# Mutating a minibinder against a phage gp6-like connector protein

The target is a phage gp6-like head-tail connector protein from Rhodobacterales.

Target sequence: MIRPSLKVPPALPLVTLEELKVNARIGFDDDDALLQSYLNAAIAHLDGYAGILGRCLVTQTWEQGFVDWCYRLRLPFPDVASATIAYVDADGAEKSVAGSLFEIVEGPMGAEVVFKDDFSEPSLSDDAALPIKISFEAGYGAPGDVPDDITLVVTALARHWFDGQEGLPPQMVMLDKYRFVPV

Starting minibinder: HKKTFKELLKELREALREYFEEEDLDGEFEILERDLNALLELAEKAHKGNPKKQKQQVNAAFIVIYALGGDASWFQEYKKELLAILDELQ

This is the structural model for those sequences.
């Protein structure tokens, strides 16, 4: 599977600096820039393609490229709310697939775009490396829609690094039930 | 001749950009690039006579790199050289 590209990052952070400081009982402002950096790093460590969970947390937009049509086109993440399909045809023109011609199906391999029987596969450009591109929204929703366990671990991880501690905090074990591992 | 702290930071920034472009993580790098640059700038300008704070900023920068998927061992070589320069300035 070709690497996906992040197109639109989450509109809101999973955890704000203010929320981190309240949770960690930090009453001073002197290290705000450092705390923010550890918080951003903690979120990035869990979230999206580079994250360890194999899923998106706060809803965000990704693009997946494909070489050719298939009845089922697999997306890299679960929890896909919507998708649009674009392609470059044999004449080099940019086109799109009508939304009525496919469905998004959640399964053990993540989300898939499944084409309906009346979809006729258009001819694709020979010159484009990835003539098919699917833009899709993935994630739990808004920050409040992300499971509290994950939010707790983000806070614990950021605090762990802020305190200069080695390794990872024991709360990391709470993430095991959220790890998405395609089968 | 030994490289300066500033020269090593310049090399590191170039290596990071090239690495994340090759890994198709440009978008994720862009999100944290400002945080990374701010941490490294603070490490360069850290409070005089406070080597623990300077080392803290360097350590935090490399945690940011790790969080972005930058787990290549060659990043650790940059970290060691940056910390070694800070030790010599004490």
């Amino acid at each position: 599977m070709i690497r996906p590209s992040l197109k639109v990052p989450p509109a809101l952070p999973l955890v704000t600096l203010e929320e981190l400081k309240v949770n960690a009982r930090i009453g001073f402002d002197d290290d705000d820039a450092l705390l923010q950096s550890y918080l951003n790093a903690a979120i990035a460590h869990l979230d999206g393609y580079a994250g360890i969970l194999g899923r998106c947390l706060v809803t965000q937009t990704w693009e997946q490229g494909f070489v050719d049509w298939c009845y089922r086109l697999r997306l890299p993440f679960p929890d896909v709310a919507s998708a649009t399909i674009a392609y470059v045809d044999a004449d080099g023109a940019e086109k799109s697939v009508a939304g009525s011609l496919f469905e998004i199906v959640e399964g053990p391999m993540g989300a898939e775009v499944v084409f309906k029987d009346d979809f006729s596969e258009p001819s694709l450009s020979d010159d484009a490396a990835l003539p098919i591109k699917i833009s899709f929204e993935a994630g739990y929703g808004a920050p409040g829609d992300v499971p509290d366990d994950i939010t707790l671990v983000v806070t614990a991880l950021a605090r762990h690094w802020f305190d200069g501690q080695e390794g990872l905090p024991p709360q990391m074990v709470m993430l095991d039930k959220y790890r998405f591992v395609p089968v | 001749h030994k490289k300066t702290f500033k020269e090593l930071l310049k090399e590191l920034r170039e290596a990071l950009r090239e690495y994340f472009e090759e890994e198709d993580l440009d978008g994720e790098f862009e999100i944290l690039e400002r945080d990374l640059n701010a941490l490294l700038e603070l490490a360069e300008k850290a409070h005089k006579g406070n080597p623990k704070k300077q080392k803290q900023q360097v350590n935090a920068a490399f945690i940011v790199i790790y969080a972005l998927g930058g787990d290549a061992s060659w990043f650790q070589e940059y970290k060691k050289e940056l910390l070694a320069i800070l030790d010599e300035l004490q």

All structures and changes in binding described here come from computation, not from measurement.

## G to P at position 70, W to F at position 74

The starting design is our first reference. Neither its loop residue G70 nor W74, in helix 4, makes steady contact with the target. With both mutated, predicted binding is weaker, and the mutant cannot be placed reliably. Proline's rigidity or the smaller aromatic ring may disturb the binder's own fold.

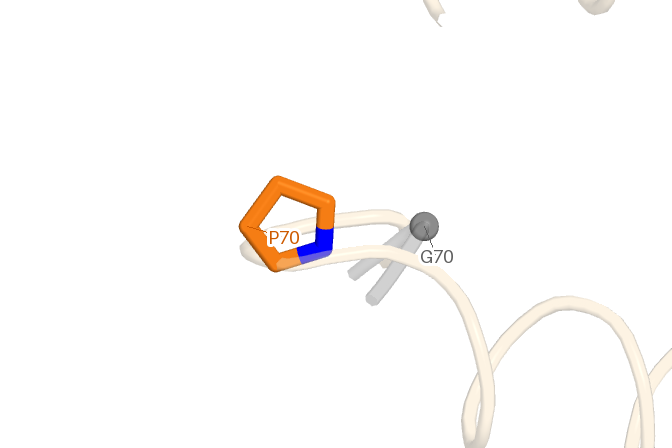
G to P at position 70, overlaid on the reference pose, with the old side chain gray, the new one orange and no target residue (blue in these close-ups) near enough to draw. Throughout, dashed lines are the polar contacts of just the one model drawn; the description keeps to bonds found in a majority of the models.

## Q to F at position 57

The binder's Q57, in helix 3, only grazes target L34. Phenylalanine here gives weaker predicted binding and an uncertain pose. A nearby leucine might seem a good partner, but the rigid ring may not fit.

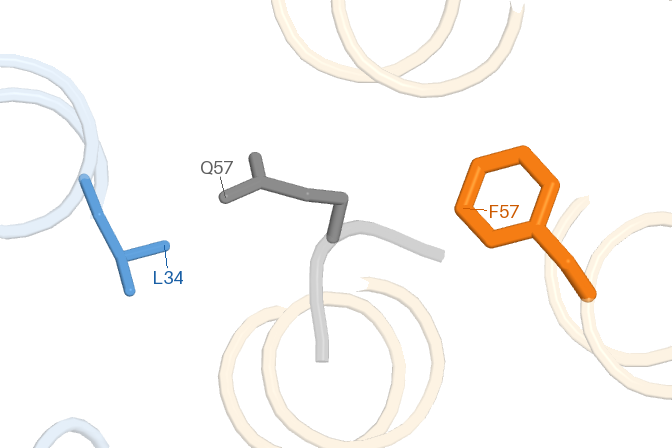
Q to F at position 57, overlaid on the reference pose near target L34.

## E to R at position 28, D to K at position 35

In binder helix 2, E28 rests against target L6 and D35 hydrogen-bonds to target N40. Reversing both charges weakens predicted binding. No dependable pose emerges, and either mutation could be responsible.

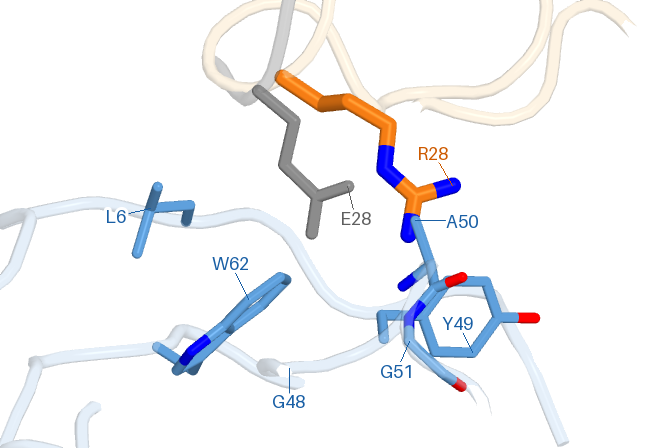
E to R at position 28, overlaid on the reference pose near target L6, Y49, A50 and W62.

## D to N at position 35, L to V at position 39

This mutant neutralizes D35, the partner of target N40, and shortens L39, which has no lasting target contact. Predicted binding is weaker, with no trustworthy pose. Valine suits helices less well than leucine, though the two effects cannot be separated.

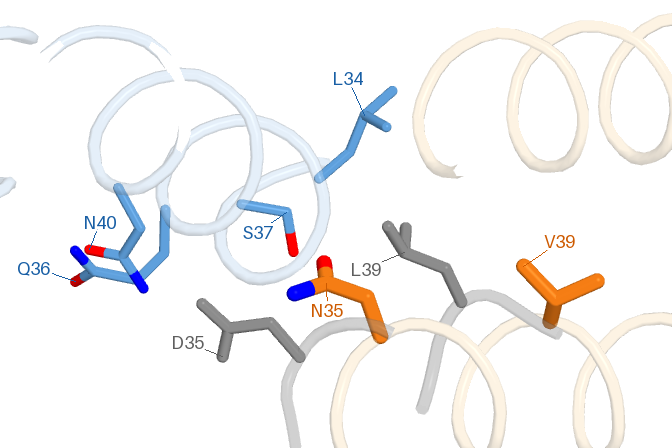
D to N at position 35 and L to V at position 39, overlaid on the reference pose near target L34, Q36, S37 and N40.

## E to D at position 23, D to E at position 35

E23, in binder helix 1, has no steady target partner, while D35 bonds to target N40. Both charges are preserved, yet predicted binding weakens and the pose is unclear. Glutamate may be too long for position 35.

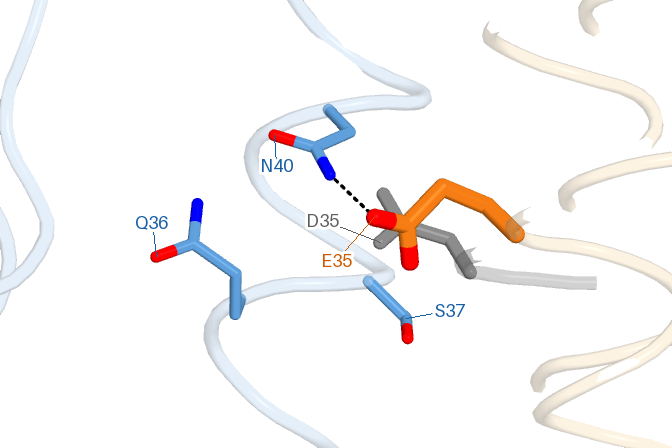
D to E at position 35, with target Q36, S37 and N40.

## E to Q at position 23, D to E at position 35

Here the noncontacting E23 loses its charge, and the partner of target N40 is lengthened again. Once more, predicted binding is weaker and the placement uncertain. Suspicion falls on the shared E35, although it is never tested alone.

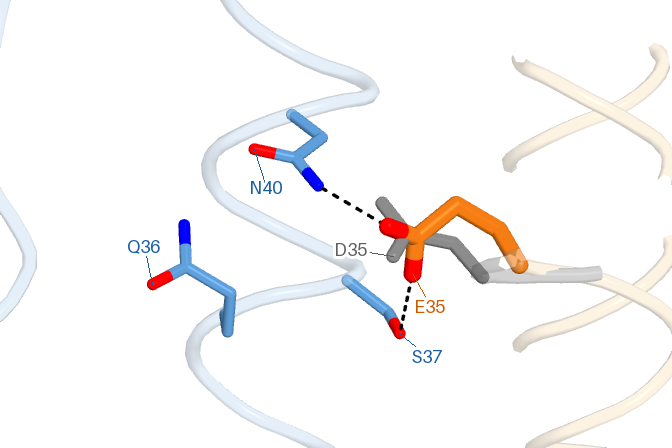
D to E at position 35, beside target Q36, S37 and N40.

## G to A at position 27

The binder's G27, in helix 2, brushes target L6. Adding just a methyl group makes predicted binding weaker and leaves the pose unresolved. Glycine may allow a close backbone approach that a side chain obstructs.

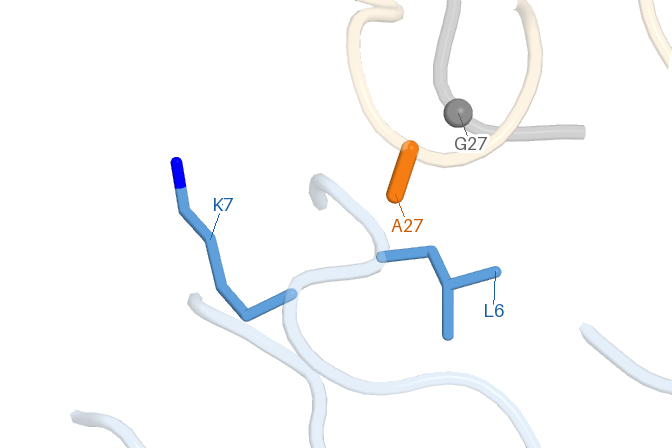
G to A at position 27, with target L6 and K7.

## V to Q at position 64

V64, in binder helix 3, sits against target A41. With glutamine, predicted binding is much stronger, and this mutant becomes the reference.

Q64 keeps the A41 contact and also reaches target N40. Elsewhere, binder E30, D35 and L68 gain packing against target P9, N40 and A44, respectively. A longer side chain with a polar tip probably suits this spot, where a small alanine adjoins a polar asparagine.

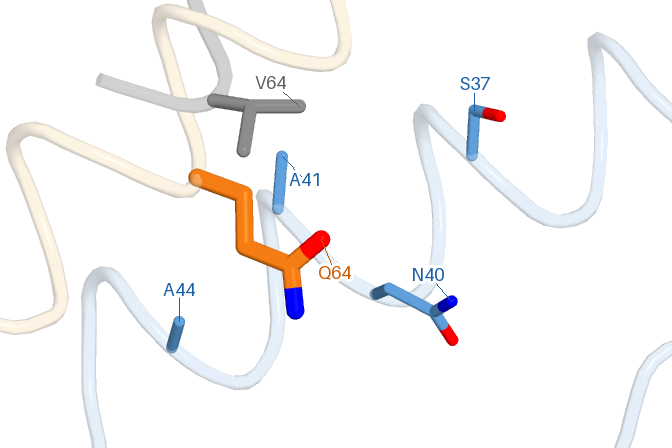
V to Q at position 64, with target S37, N40, A41 and A44.

## E to S at position 28, L to D at position 39

In the new reference, E28 forms a salt bridge with target R3 and lies against target L6, while L39 still lacks a steady partner. Mutating both leaves predicted binding far weaker, without a reliable pose. Serine cannot make that salt bridge, and aspartate may destabilize helix 2.

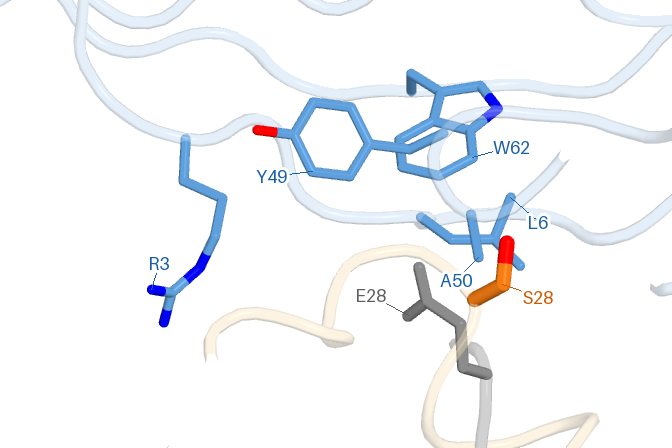
E to S at position 28, with target R3, L6, Y49, A50 and W62.

## D to N at position 35, Q to M at position 56

Binder D35 touches and hydrogen-bonds to target N40. Q56, in helix 3, contacts target L34 and bonds through its backbone to target Y38. Predicted binding is stronger for this pair, and both mutations enter the reference.

N35 retains the N40 bond, leans on target S37 and hydrogen-bonds to its backbone, which an amide can do as a donor. M56 keeps the backbone bond and nestles against target L34, Y38 and F162, a hydrophobic patch that should suit methionine. Binder K53 also gains packing on L34. Neither mutation can take sole credit, and N35 appeared earlier in a weaker mutant.

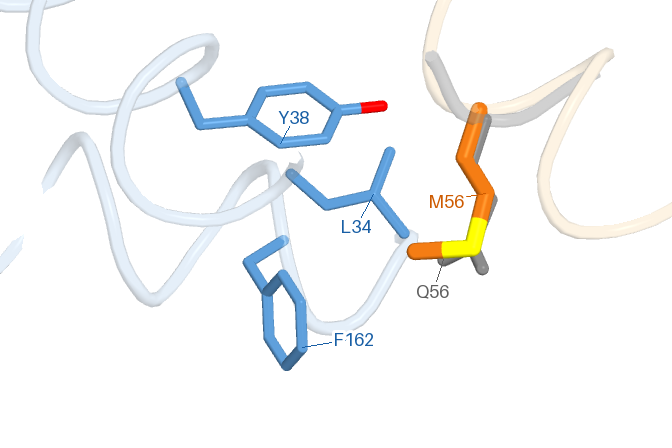
Q to M at position 56, with target L34, Y38 and F162.

## L to N at position 25, A to G at position 67

The binder's loop residue L25 lies against target R3, and A67, in helix 3, against target A44. Predicted binding becomes much weaker.

N25 finds no steady partner, and G67 merely skims target A50. Binder D24 and N35 lose their bonds to target S5 and the S37 backbone, and E30 leaves target P9. Both mutations remove nonpolar surface, which may loosen the fit.

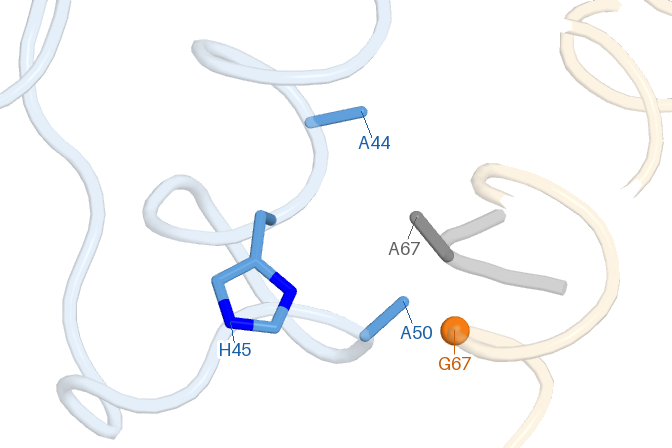
A to G at position 67, with target A44, H45 and A50.

## L to N at position 25

Now L25, the neighbor of target R3, is mutated alone. Again, predicted binding is far weaker.

N25 hydrogen-bonds to R3, binder D24 gains a backbone bond to target S5, and binder E28 reaches target W62. However, binder E30 and L68 lose their packing on target P9 and A44, and N35 loses its bond to the target's S37 backbone. The local gains apparently do not cover losses farther away.

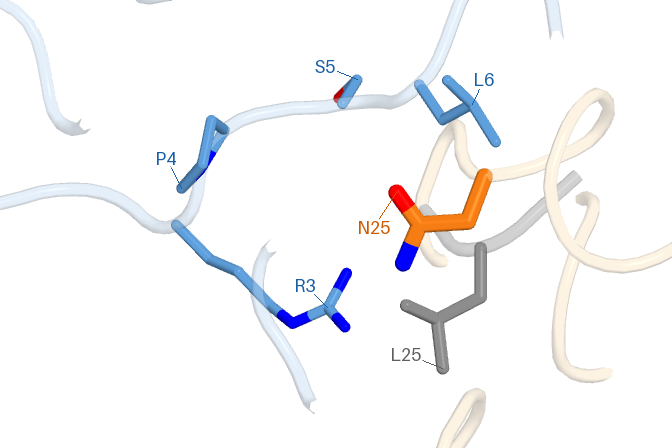
L to N at position 25, with target R3, P4, S5 and L6.

## E to S at position 30, Q to L at position 64

E30, in binder helix 2, rests on target P9, while Q64 spans target N40 and A41. This mutant shows much weaker predicted binding.

S30 has no steady contact, and L64 touches only A41. Like valine, leucine misses N40, which is consistent with a preference for glutamine, though the lost P9 contact may also matter.

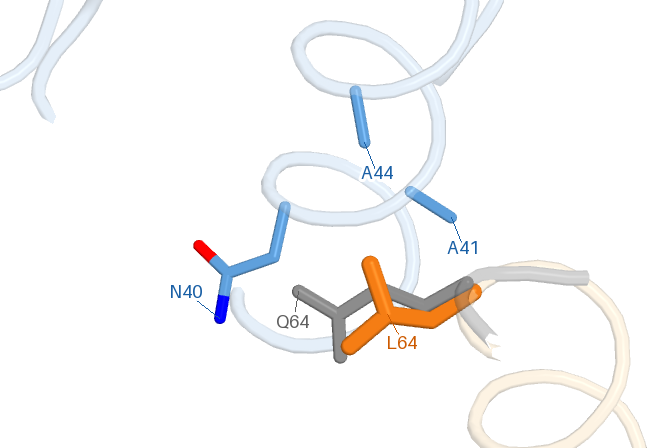
Q to L at position 64, with target N40, A41 and A44.

## G to M at position 27, A to R at position 38

In binder helix 2, G27 lightly touches target L6 and P9, and A38 grazes target S37. Together the mutations make predicted binding far weaker.

M27 packs against target L6, K7 and P9, while R38 finds no lasting partner. Binder E30 loses P9, and N35 loses both its packing on S37 and its bond to that backbone. The added bulk may push helix 2 out of place.

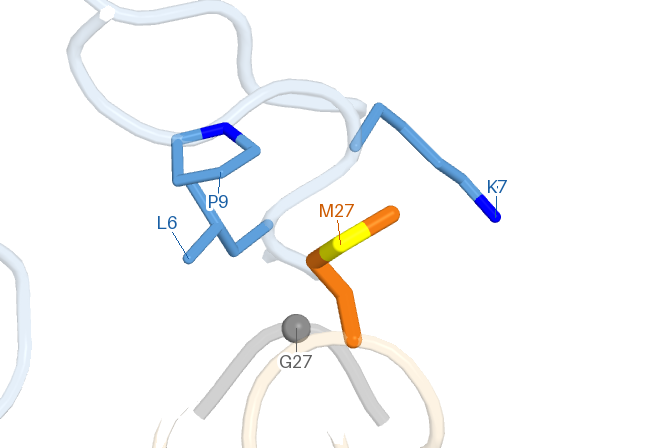
G to M at position 27, with target L6, K7 and P9.

## E to A at position 28, E to N at position 30

Binder E28 pairs with target R3 and touches L6, and E30 contacts target P9. Without these glutamates, predicted binding is much weaker and the pose uncertain. Losing the salt bridge is a plausible cause, but E28 is never mutated alone.

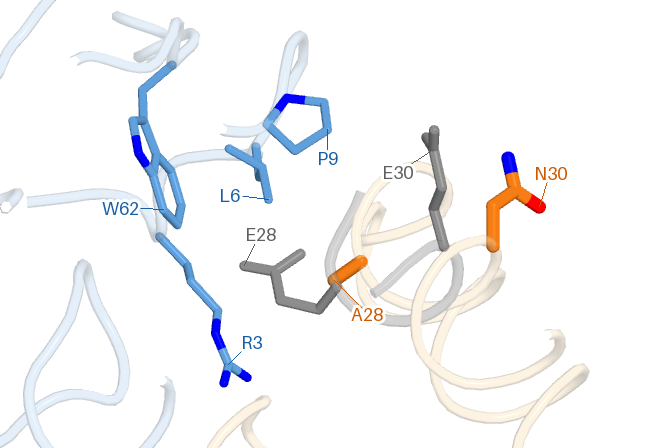
E to A at position 28 and E to N at position 30, with target R3, L6, P9 and W62.

## L to N at position 25, R to Q at position 34

L25 sits against target R3, and R34, in binder helix 2, makes only glancing contact with target N40. Predicted binding is stronger, so both mutations are kept.

Q34 packs against target Q36 and hydrogen-bonds to N40. N25 now rests on target S5 and bonds to the L6 backbone. Binder D24 trades its earlier S5 bond for a backbone one and forms a salt bridge with target K7, though it also nears the like-charged target E63.

Since N25 alone weakens predicted binding, Q34 makes the difference in this background, perhaps by anchoring helix 2 so the loop can settle differently. Whether Q34 would help without N25 is untested.

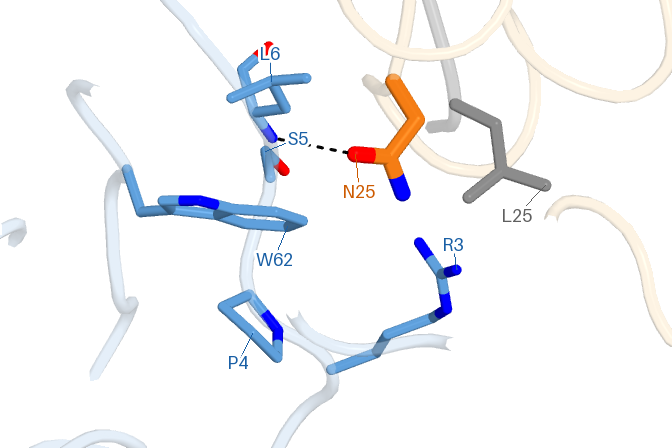
L to N at position 25, with target R3, P4, S5, L6 and W62.

## The final design

That mutant is the best overall, with a confidently modelled interface and much stronger predicted binding than the start. It carries N25, Q34, N35, M56 and Q64.

Final sequence: HKKTFKELLKELREALREYFEEEDNDGEFEILEQNLNALLELAEKAHKGNPKKQKMQVNAAFIQIYALGGDASWFQEYKKELLAILDELQ

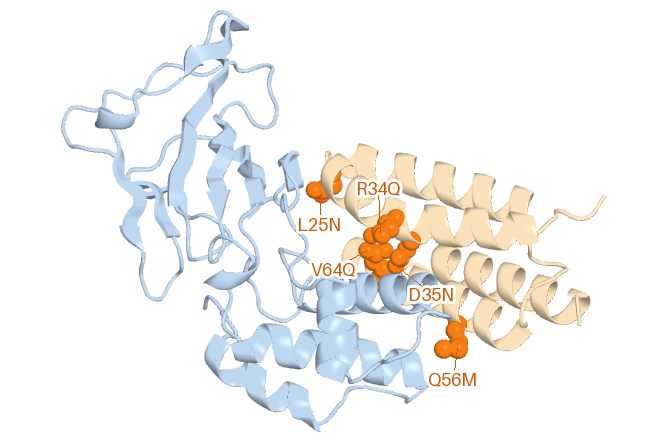
The final complex, with the target pale blue, the binder pale orange and side chains that differ from the start as orange spheres.

## What this target wants

The predictions favor neutral amides at binder positions 34, 35 and 64, gathered around target N40 and its neighbors. Glutamine at 64 has the clearest support, since it was tested alone.

Along helix 3, they favor nonpolar packing: M56 in the target's L34, Y38 and F162 patch, A60 and I63 against target Y38, and A67 and L68 against target A44. Nearby, binder K53 pairs with target D31, and Q57 hydrogen-bonds to target S37.

At the target's N-terminal strand, they favor acidic D24 and E28 opposite target K7 and R3, I31 against target L6, and glycine at 27, whose backbone bonds to that of L6. Asparagine at 25 is favored only alongside Q34.

The predictions argue against a side chain at 27, phenylalanine at 57 and, less certainly, longer charged residues at 35 or loss of the acid at 28. They also caution against new local contacts that come at the cost of those elsewhere in the interface.